# Nanobody edits against a Bacteroidia metal-dependent phosphoesterase

A loop tryptophan marked the site on the target, a metal-dependent phosphoesterase from Bacteroidia. It formed an aromatic patch with a phenylalanine from a nearby helix, while a strand glutamate gave the site a polar side.

Target sequence: MQWFRADLHIHTVLSPCGDLEMSPERIVEEALRNELDVIAITDHNSTKQAPEVMALGREKGLLVLGGAEINTQEEVHCVALFEELVQLANFQDYLDAHLPGILNKPDLFGHQVWVNRNEEIMGEEQRLLWSALDQHLEEVSEKVRQLRGLFFPAHIDRPVNGLLRQLGFVPEQLQADALEVCQYSSEWEDDYSDLSEKFAIISNSDAHTLDQIGQRYTMLWMEDLTFCEIRLALSGQKGRKAKPMSR

Starting nanobody (VHH, 124 residues): QVQLQESGGGLVQPGSSLRLSCAASGFTSFIFAMHWVRQAPGKGPEWVSSIYLLGGYTNYATSVKGRFSISRDNPSKTLYLQMNSLRPEDSAVYYCAALVVERRGGLPYPQYYRGQGTQVTVSS

Predicted complex (target, then binder):
């Protein structure tokens, strides 16, 4: 057992609000500079940038998980993470089927391109990635479960797209591996101890600029740096655990 | 001063109709989506309906689909919710919300604004 540093919520140049410097190589370099052991690439409603970052991570000794930050019908953000490229591709098909046909306006929202390691454009998403899917929070959770991914509501305490602000409570039927909190403190723990008893509480950067990477992170107590061990740490099984941190 | 002001709530009998309005004022940035959210006593907020102003895309919660209709008058920036065939379980405070593109350091960010709400009571 040892502690691993995780930042499981990072955007790239693909996301509307992502800085143009959030390219695959720059993200991997910054994650290593901040001594992160695992990161996740979770652009708004798209997985398309993740494979490039995952490949670079393997070359540089950084575990990179692929996924997305989903905006649900309720305007709640949640994160899905996957171990394998085939699961990621299947989830991308799900996203493509449920994202509404609202076209991007780059003058307002920025360009939505993904790039290779040399920062050459590989493609562009024509539909606005900020749009809410036509899927409820629980439907997204179930799809992620079917694909054997990891699922957590994002920044549940945030005024914009946070689960607690949008719904006021965590739905009882919701299957989640953790709850992400952006303002974690002893006061938060005292106010929401019932949630901490049911779910792992995690913290991630939600980075849109390089300097944000690793500024909030999660410590994972586990045997090895694998997707299976991360699942055990989030579920608190077999002596594994997760602890939210900030710098 | 950004403001969202809801109106049109009231006490009605089951089966009745109501039309809620939401006046938006003080917005200097682009509003790209507007929503209706409701909250019944002792419950959390429940999303009701959305309209995306680019392309006029609308969507509804399953519990209200076919009974409620969202629309917006773009010149006046007024959002509407037409509520037909009202049921006791529709009783709630109804809030208008707007998603706006704001810029910070040249980057676009979504910002969320919510009004004060208007009470709808459907008495059996």
């Amino acid at each position: 057992m040892q502690w691993f540093r995780a930042d499981l919520h990072i955007h790239t140049v693909l996301s509307p609000c992502g800085d143009l410097e959030m390219s695959p190589e720059r993200i991997v370099e910054e994650a290593l500079r901040n001594e992160l052991d695992v990161i996740a690439i979770t652009d708004h409603n798209s997985t398309k940038q993740a494979p490039e970052v995952m490949a670079l991570g393997r070359e540089k000794g950084l575990l990179v998980l692929g996924g997305a930050e989903i905006n649900t019908q309720e305007e709640v953000h949640c994160v899905a993470l996957f171990e394998e490229l085939v699961q990621l591709a299947n989830f991308q098909d799900y996203l493509d089927a449920h994202l509404p046909g609202i076209l991007n306006k780059p003058d307002l929202f920025g360009h939505q391109v993904w790039v290779n390691r040399n920062e050459e454009i590989m493609g562009e998403e024509q539909r606005l990635l900020w749009s809410a899917l036509d899927q409820h929070l629980e439907e997204v959770s179930e799809k992620v479960r079917q694909l054997r991914g990891l699922f957590f509501p994002a920044h549940i305490d945030r005024p914009v797209n946070g689960l607690l602000r949008q719904l006021g409570f965590v739905p009882e039927q919701l299957q989640a591996d953790a709850l992400e909190v952006c303002q974690y403190s002893s006061e938060w723990e005292d106010d929401y101890s019932d949630l901490s008893e049911k779910f792992a509480i995690i913290s991630n950067s939600d980075a849109h600029t390089l300097d944000q990477i690793g500024q909030r992170y999660t410590m994972l107590w586990m045997e090895d740096l694998t997707f299976c061990e991360i699942r055990l740490a989030l579920s608190g099984q077999k002596g594994r655990k997760a602890k939210p941190m900030s710098r | 001063q950004v403001q969202l002001q809801e109106s049109g709530g009231g006490l009605v009998q089951p089966g009745s109709s109501l039309r809620l309005s939401c006046a938006a004022s003080g917005f200097t940035s682009f509003i790209f989506a507007m929503h209706w959210v409701r909250q019944a006593p002792g419950k959390g907020p429940e999303w009701v309906s959305s309209i995306y102003l680019l392309g006029g895309y609308t969507n509804y919660a399953t519990s209200v689909k076919g009974r409620f209709s969202i629309s917006r008058d773009n010149p006046s920036k007024t959002l509407y919710l037409q509520m037909n065939s009202l049921r006791p379980e529709d009783s709630a405070v109804y809030y208008c919300a707007a998603l706006v593109v704001e810029r910070r350091g040249g980057l676009p960010y979504p910002q969320y604004y919510r009004g004060q709400g208007t009470q709808v009571t459907v008495s059996s």

All structures and changes in binding were computed, and none was measured. Each step tested an edit on the parent, meaning the best design up to that point. Residues were numbered sequentially along each chain, not by an antibody scheme.

## 1. p.Tyr57Thr

Binder Tyr57, in CDR2, lay against Pro100 and Ile102 in a target loop. Variant p.Tyr57Thr had far lower predicted affinity than the parent and was dropped. No reliable model of its complex emerged. Threonine was probably too short to cover the nonpolar surface under the ring.

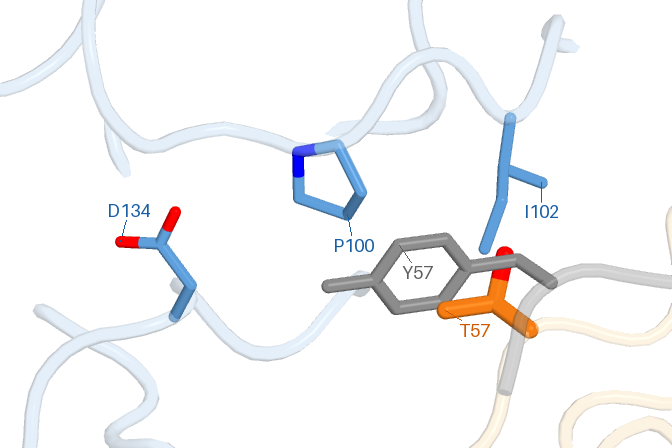
The p.Tyr57Thr edit, with the old side chain in gray, the new one in orange and target Pro100, Ile102 and Asp134 in blue. Here and below, any dashes link polar atoms that lie close in one sampled model; the description keeps to bonds found in a majority of the models.

## 2. p.Tyr52Arg

Binder Tyr52, in CDR2, hydrogen-bonded to target Glu75 and the Ala132 backbone, and rested on Ile102 and Ser131. The predicted affinity of p.Tyr52Arg was severely compromised, so the parent stayed. The variant could not be placed on the target with confidence. Although arginine can pair with glutamate, it presumably could not replace a rigid ring that combined packing with a well-placed hydroxyl.

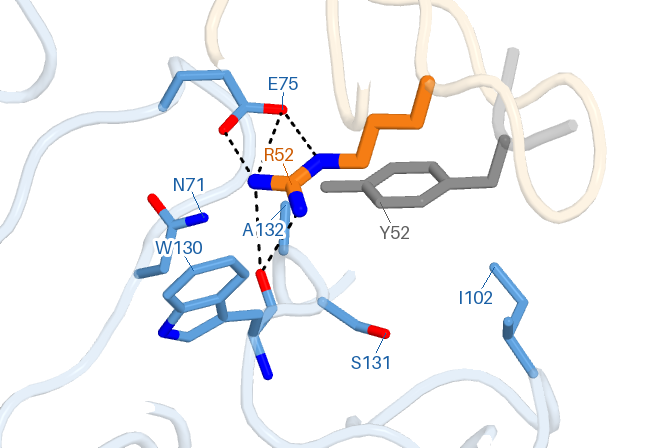
The p.Tyr52Arg edit with target Glu75, Ile102, Ser131 and Ala132.

## 3. p.Leu53Val

Binder Leu53, in CDR2, made no consistent contact with the target. The p.Leu53Val variant's modelled grip was tighter than before, and it became the parent. Valine made no lasting contact either, so the contacts did not explain the gain. A smaller, beta-branched residue may have helped position its binder neighbours Tyr52 and Leu54.

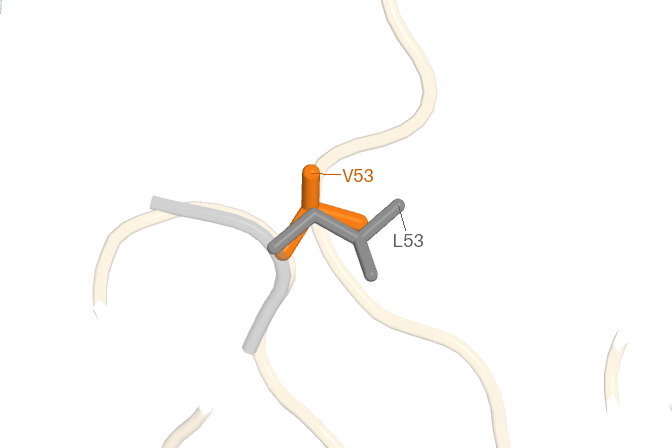
The p.Leu53Val edit, with no target residue near enough to be drawn.

## 4. p.Pro108Met

Binder Pro108, in CDR3, sat against target Phe109. Following p.Pro108Met, the complex was predicted to be far less stable, and the edit was discarded. The model was too uncertain to assign new contacts. Proline restricts the backbone, so its removal may have disturbed the loop's shape at the aromatic patch.

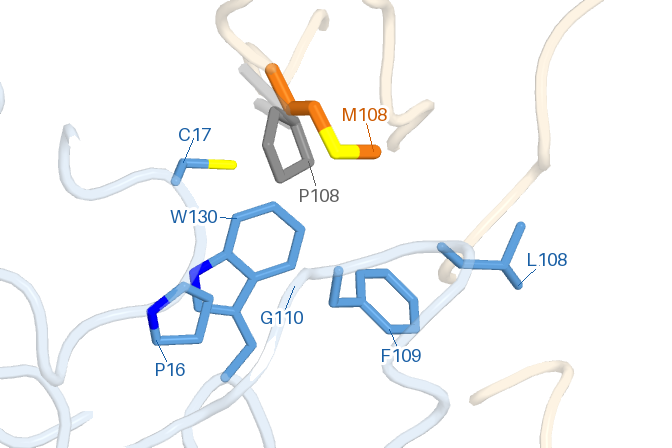
The p.Pro108Met edit with target Pro16, Cys17, Phe109 and Trp130.

## 5. p.Leu99Tyr

Binder Leu99, in CDR3, only grazed target Glu75 and Val160. Predicted binding after p.Leu99Tyr was on par with that of the parent, which was retained. The tyrosine packed against target Val160 and hydrogen-bonded to Asn161. The cost of accommodating a larger, more polar group may have offset those contacts.

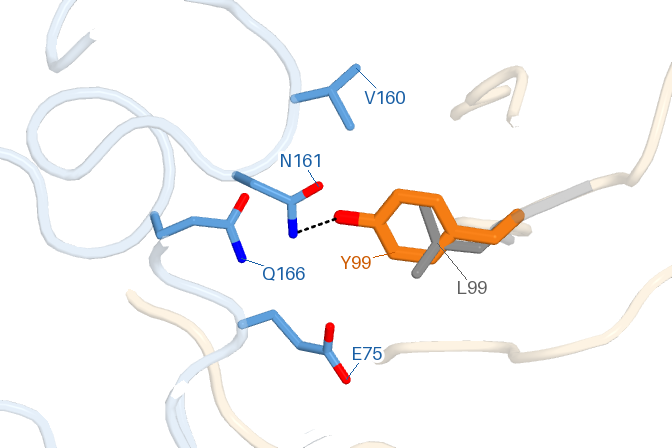
The p.Leu99Tyr edit with target Glu75, Val160, Asn161 and Gln166.

## 6. p.Phe32Leu

Binder Phe32, in CDR1, met both Phe109 and Trp130 of the target. Here p.Phe32Leu lowered predicted binding and was not kept. Leucine still touched both rings and also reached target Leu128, while binder Pro108 gained contact with Trp130. A flat aromatic ring likely suited this patch better than a branched aliphatic chain, even one with more neighbours.

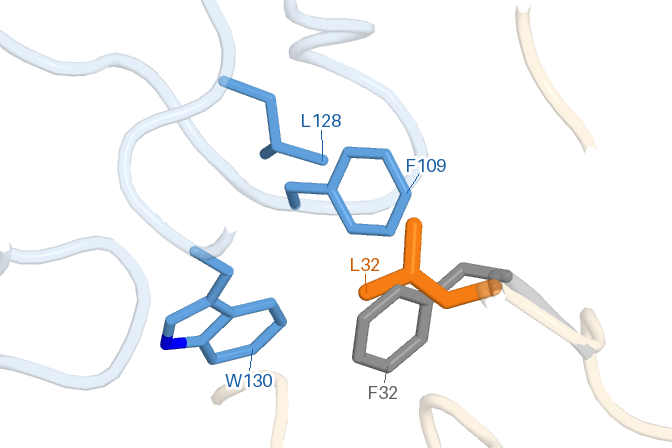
The p.Phe32Leu edit with target Phe109, Leu128 and Trp130.

## 7. p.Tyr112Gly

Binder Tyr112, late in CDR3, leaned on target Val160. Variant p.Tyr112Gly had higher computed affinity than the parent and was carried forward with p.Leu53Val. Glycine only brushed Val160, and binder His35 lost its packing against target Glu75, so the contacts offered no explanation. Removing the ring or freeing the backbone may have let CDR3 settle with less strain.

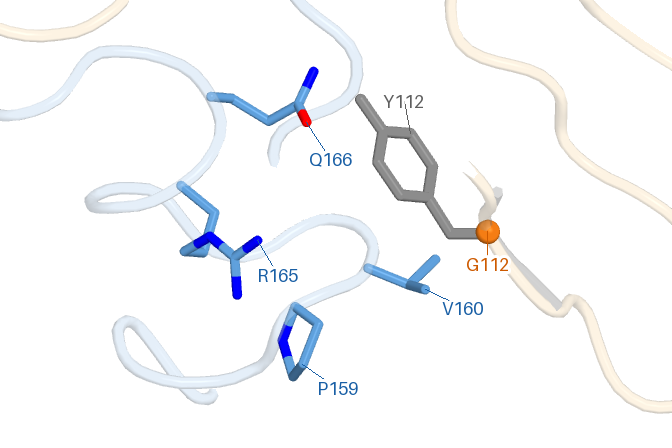
The p.Tyr112Gly edit with target Pro159, Val160, Arg165 and Gln166.

## 8. p.Pro108Ala

In this parent, binder Pro108 still rested on target Phe109. Predicted affinity for p.Pro108Ala was compromised, and proline stayed. Alanine made only glancing contact with target Pro16, Cys17, Leu108, Phe109 and Trp130. Its methyl group probably fitted the space but supplied neither the packing nor the backbone restraint of proline.

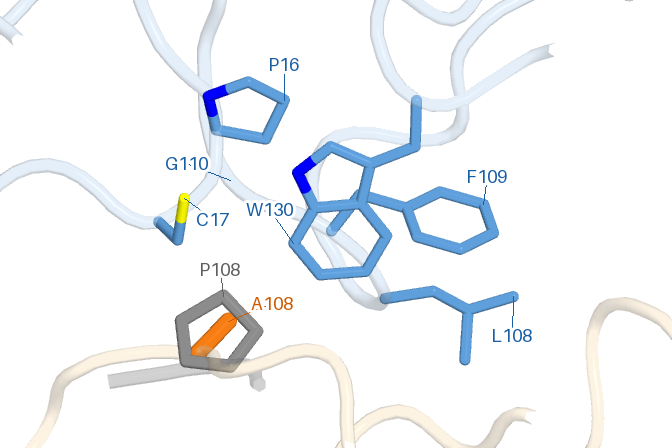
The p.Pro108Ala edit with target Pro16, Cys17, Leu108, Phe109 and Trp130.

## 9. p.Leu54Tyr

Binder Leu54, in CDR2, lay against target Lys105 and Phe109. The p.Leu54Tyr variant's predicted grip was looser than before, and it was set aside. Tyrosine kept those contacts, reached target Ile102 and hydrogen-bonded to the Leu103 backbone. However, binder Tyr52 lost its packing against target Ala132, which suggested that the larger residue had shifted CDR2.

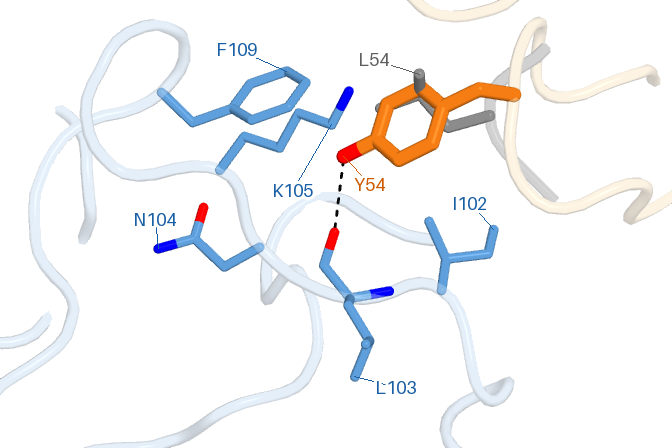
The p.Leu54Tyr edit with target Ile102, Leu103, Lys105 and Phe109.

## 10. p.Ser50Leu

Binder Ser50, in CDR2, lightly touched target Glu75. Following p.Ser50Leu, the modelled complex was far less stable, so serine was retained. Leucine's contact with Glu75 was also marginal, and binder Tyr52 no longer packed against target Glu75 or Ala132. The added bulk probably displaced that tyrosine without offering anything in return.

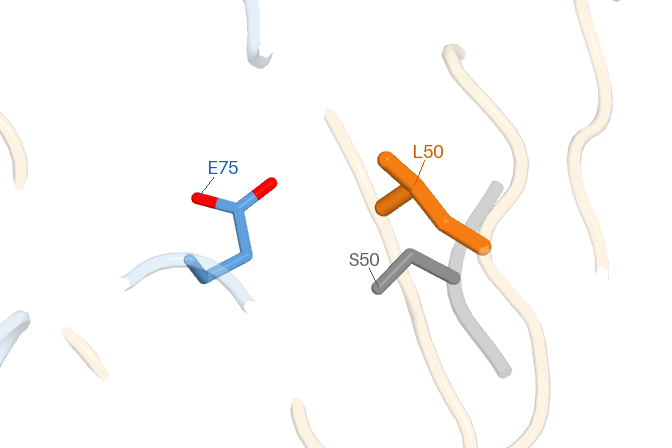
The p.Ser50Leu edit with target Glu75.

## 11. p.Pro108Met

Binder Pro108, against target Phe109, was again replaced by methionine, now in a parent carrying p.Tyr112Gly. Predicted binding after p.Pro108Met was far worse than that of the parent, and the edit was dropped.

Methionine kept the Phe109 contact, and binder His35, Pro45 and Leu107 gained contacts with target Glu75, Leu167 and Thr209, respectively. Binder Tyr52, however, lost its packing against target Glu75 and Ala132. A long, flexible residue in place of proline may have reshaped CDR3 and tilted the whole binder.

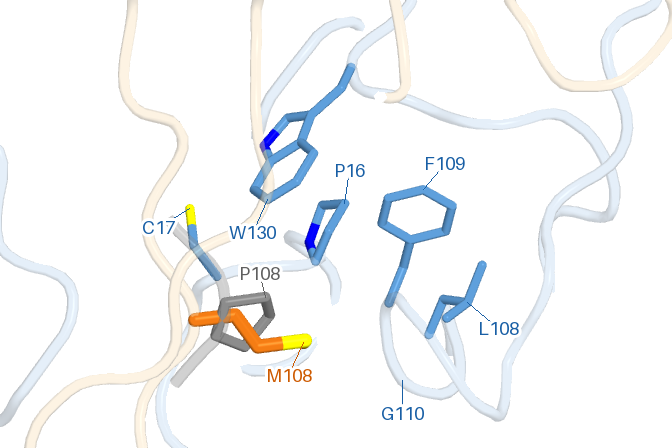
The p.Pro108Met edit with target Cys17, Leu108, Phe109 and Trp130.

## 12. p.Ala33Leu

Binder Ala33, in CDR1, had no persistent contact with the target. Here p.Ala33Leu raised predicted binding and joined the parent. Leucine packed against target Glu75. Binder Leu99 also closed on target Val160, while framework Pro45 met target Arg165 and formed a backbone-to-backbone hydrogen bond with Gly168. The longer side chain likely filled a gap beside the glutamate and helped seat the surrounding surface.

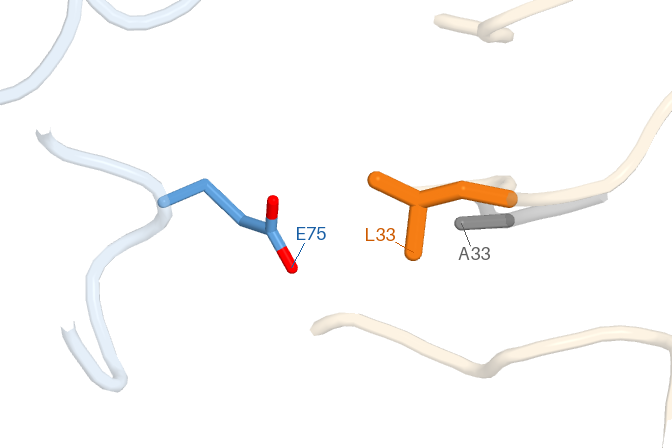
The p.Ala33Leu edit with target Glu75.

## 13. p.Val101Phe

Binder Val101, in CDR3, nestled against target Phe109 and Trp130. Variant p.Val101Phe had lower predicted affinity than the parent and was not carried forward. Phenylalanine kept both contacts and added target Cys17, and binder Phe32 reached target Leu128. Meanwhile, binder Leu54 and Pro108 lost their packing against Phe109, as did binder Leu107 against target Gly18. The ring probably crowded a patch that several side chains already shared.

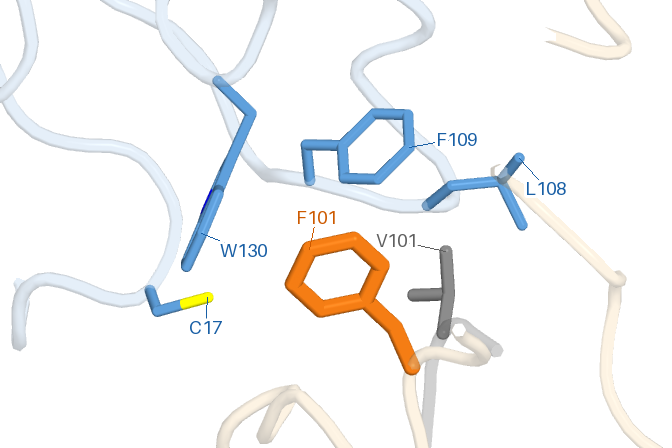
The p.Val101Phe edit with target Cys17, Leu108, Phe109 and Trp130.

## 14. p.Leu107Ser

Binder Leu107, in CDR3, lay over Gly18 and Asp19 in a target loop. Predicted affinity for p.Leu107Ser was essentially unaltered, and the parent was kept. Serine only skimmed target Cys17, Gly18 and Asp19, while binder Pro108 gained contact with target Pro16. Leucine may have contributed little against such a polar stretch.

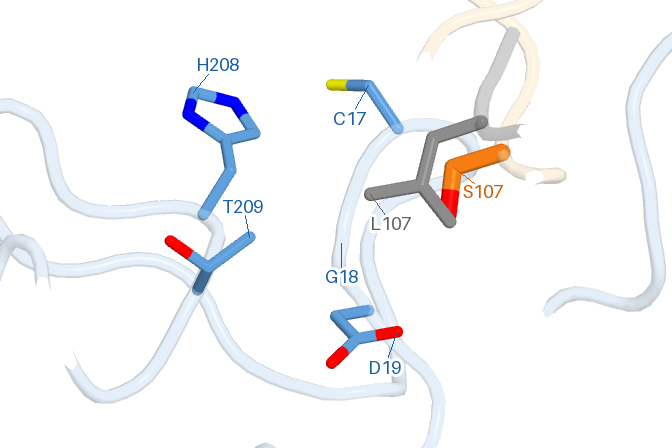
The p.Leu107Ser edit with target Cys17, Gly18 and Asp19.

## The resulting design

The best design was p.Ala33Leu + p.Leu53Val + p.Tyr112Gly. It was predicted to bind far better than the starting nanobody, and its interface was modelled with confidence.

Final sequence: QVQLQESGGGLVQPGSSLRLSCAASGFTSFIFLMHWVRQAPGKGPEWVSSIYVLGGYTNYATSVKGRFSISRDNPSKTLYLQMNSLRPEDSAVYYCAALVVERRGGLPYPQGYRGQGTQVTVSS

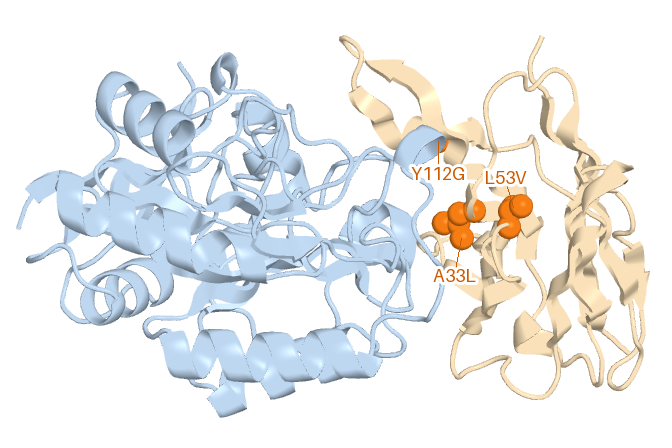
The whole final complex, with the target in pale blue, the binder in pale orange and the side chains that differ from the start as orange spheres.

## What the predictions favored

At target Phe109 and Trp130, the predictions favored a close fit from an aromatic Phe32, a compact Val101 and a rigid Pro108 on the binder. Binder Leu54 also met Phe109 and did better than tyrosine. Along target Glu75, Pro100, Ile102 and Ala132, they favored the binder's Tyr52 and Tyr57, which both combined packing with hydrogen bonds in the final model. Binder Phe30, Pro45, Trp47, Asn59, Arg103 and Pro110 completed the interface but were never varied.

Around this core, the preferred binder residues were leucine at 33 to reach target Glu75, a small serine at 50, valine at 53 and glycine at 112. Position 99 tolerated tyrosine, and position 107 tolerated serine.

The predictions argued against giving up the binder's rings at 32, 52, 57 or 108, and against adding bulk at 50, 54 or 101. Extra contacts did not help expected binding when they came with lost packing at binder Tyr52 or around target Phe109.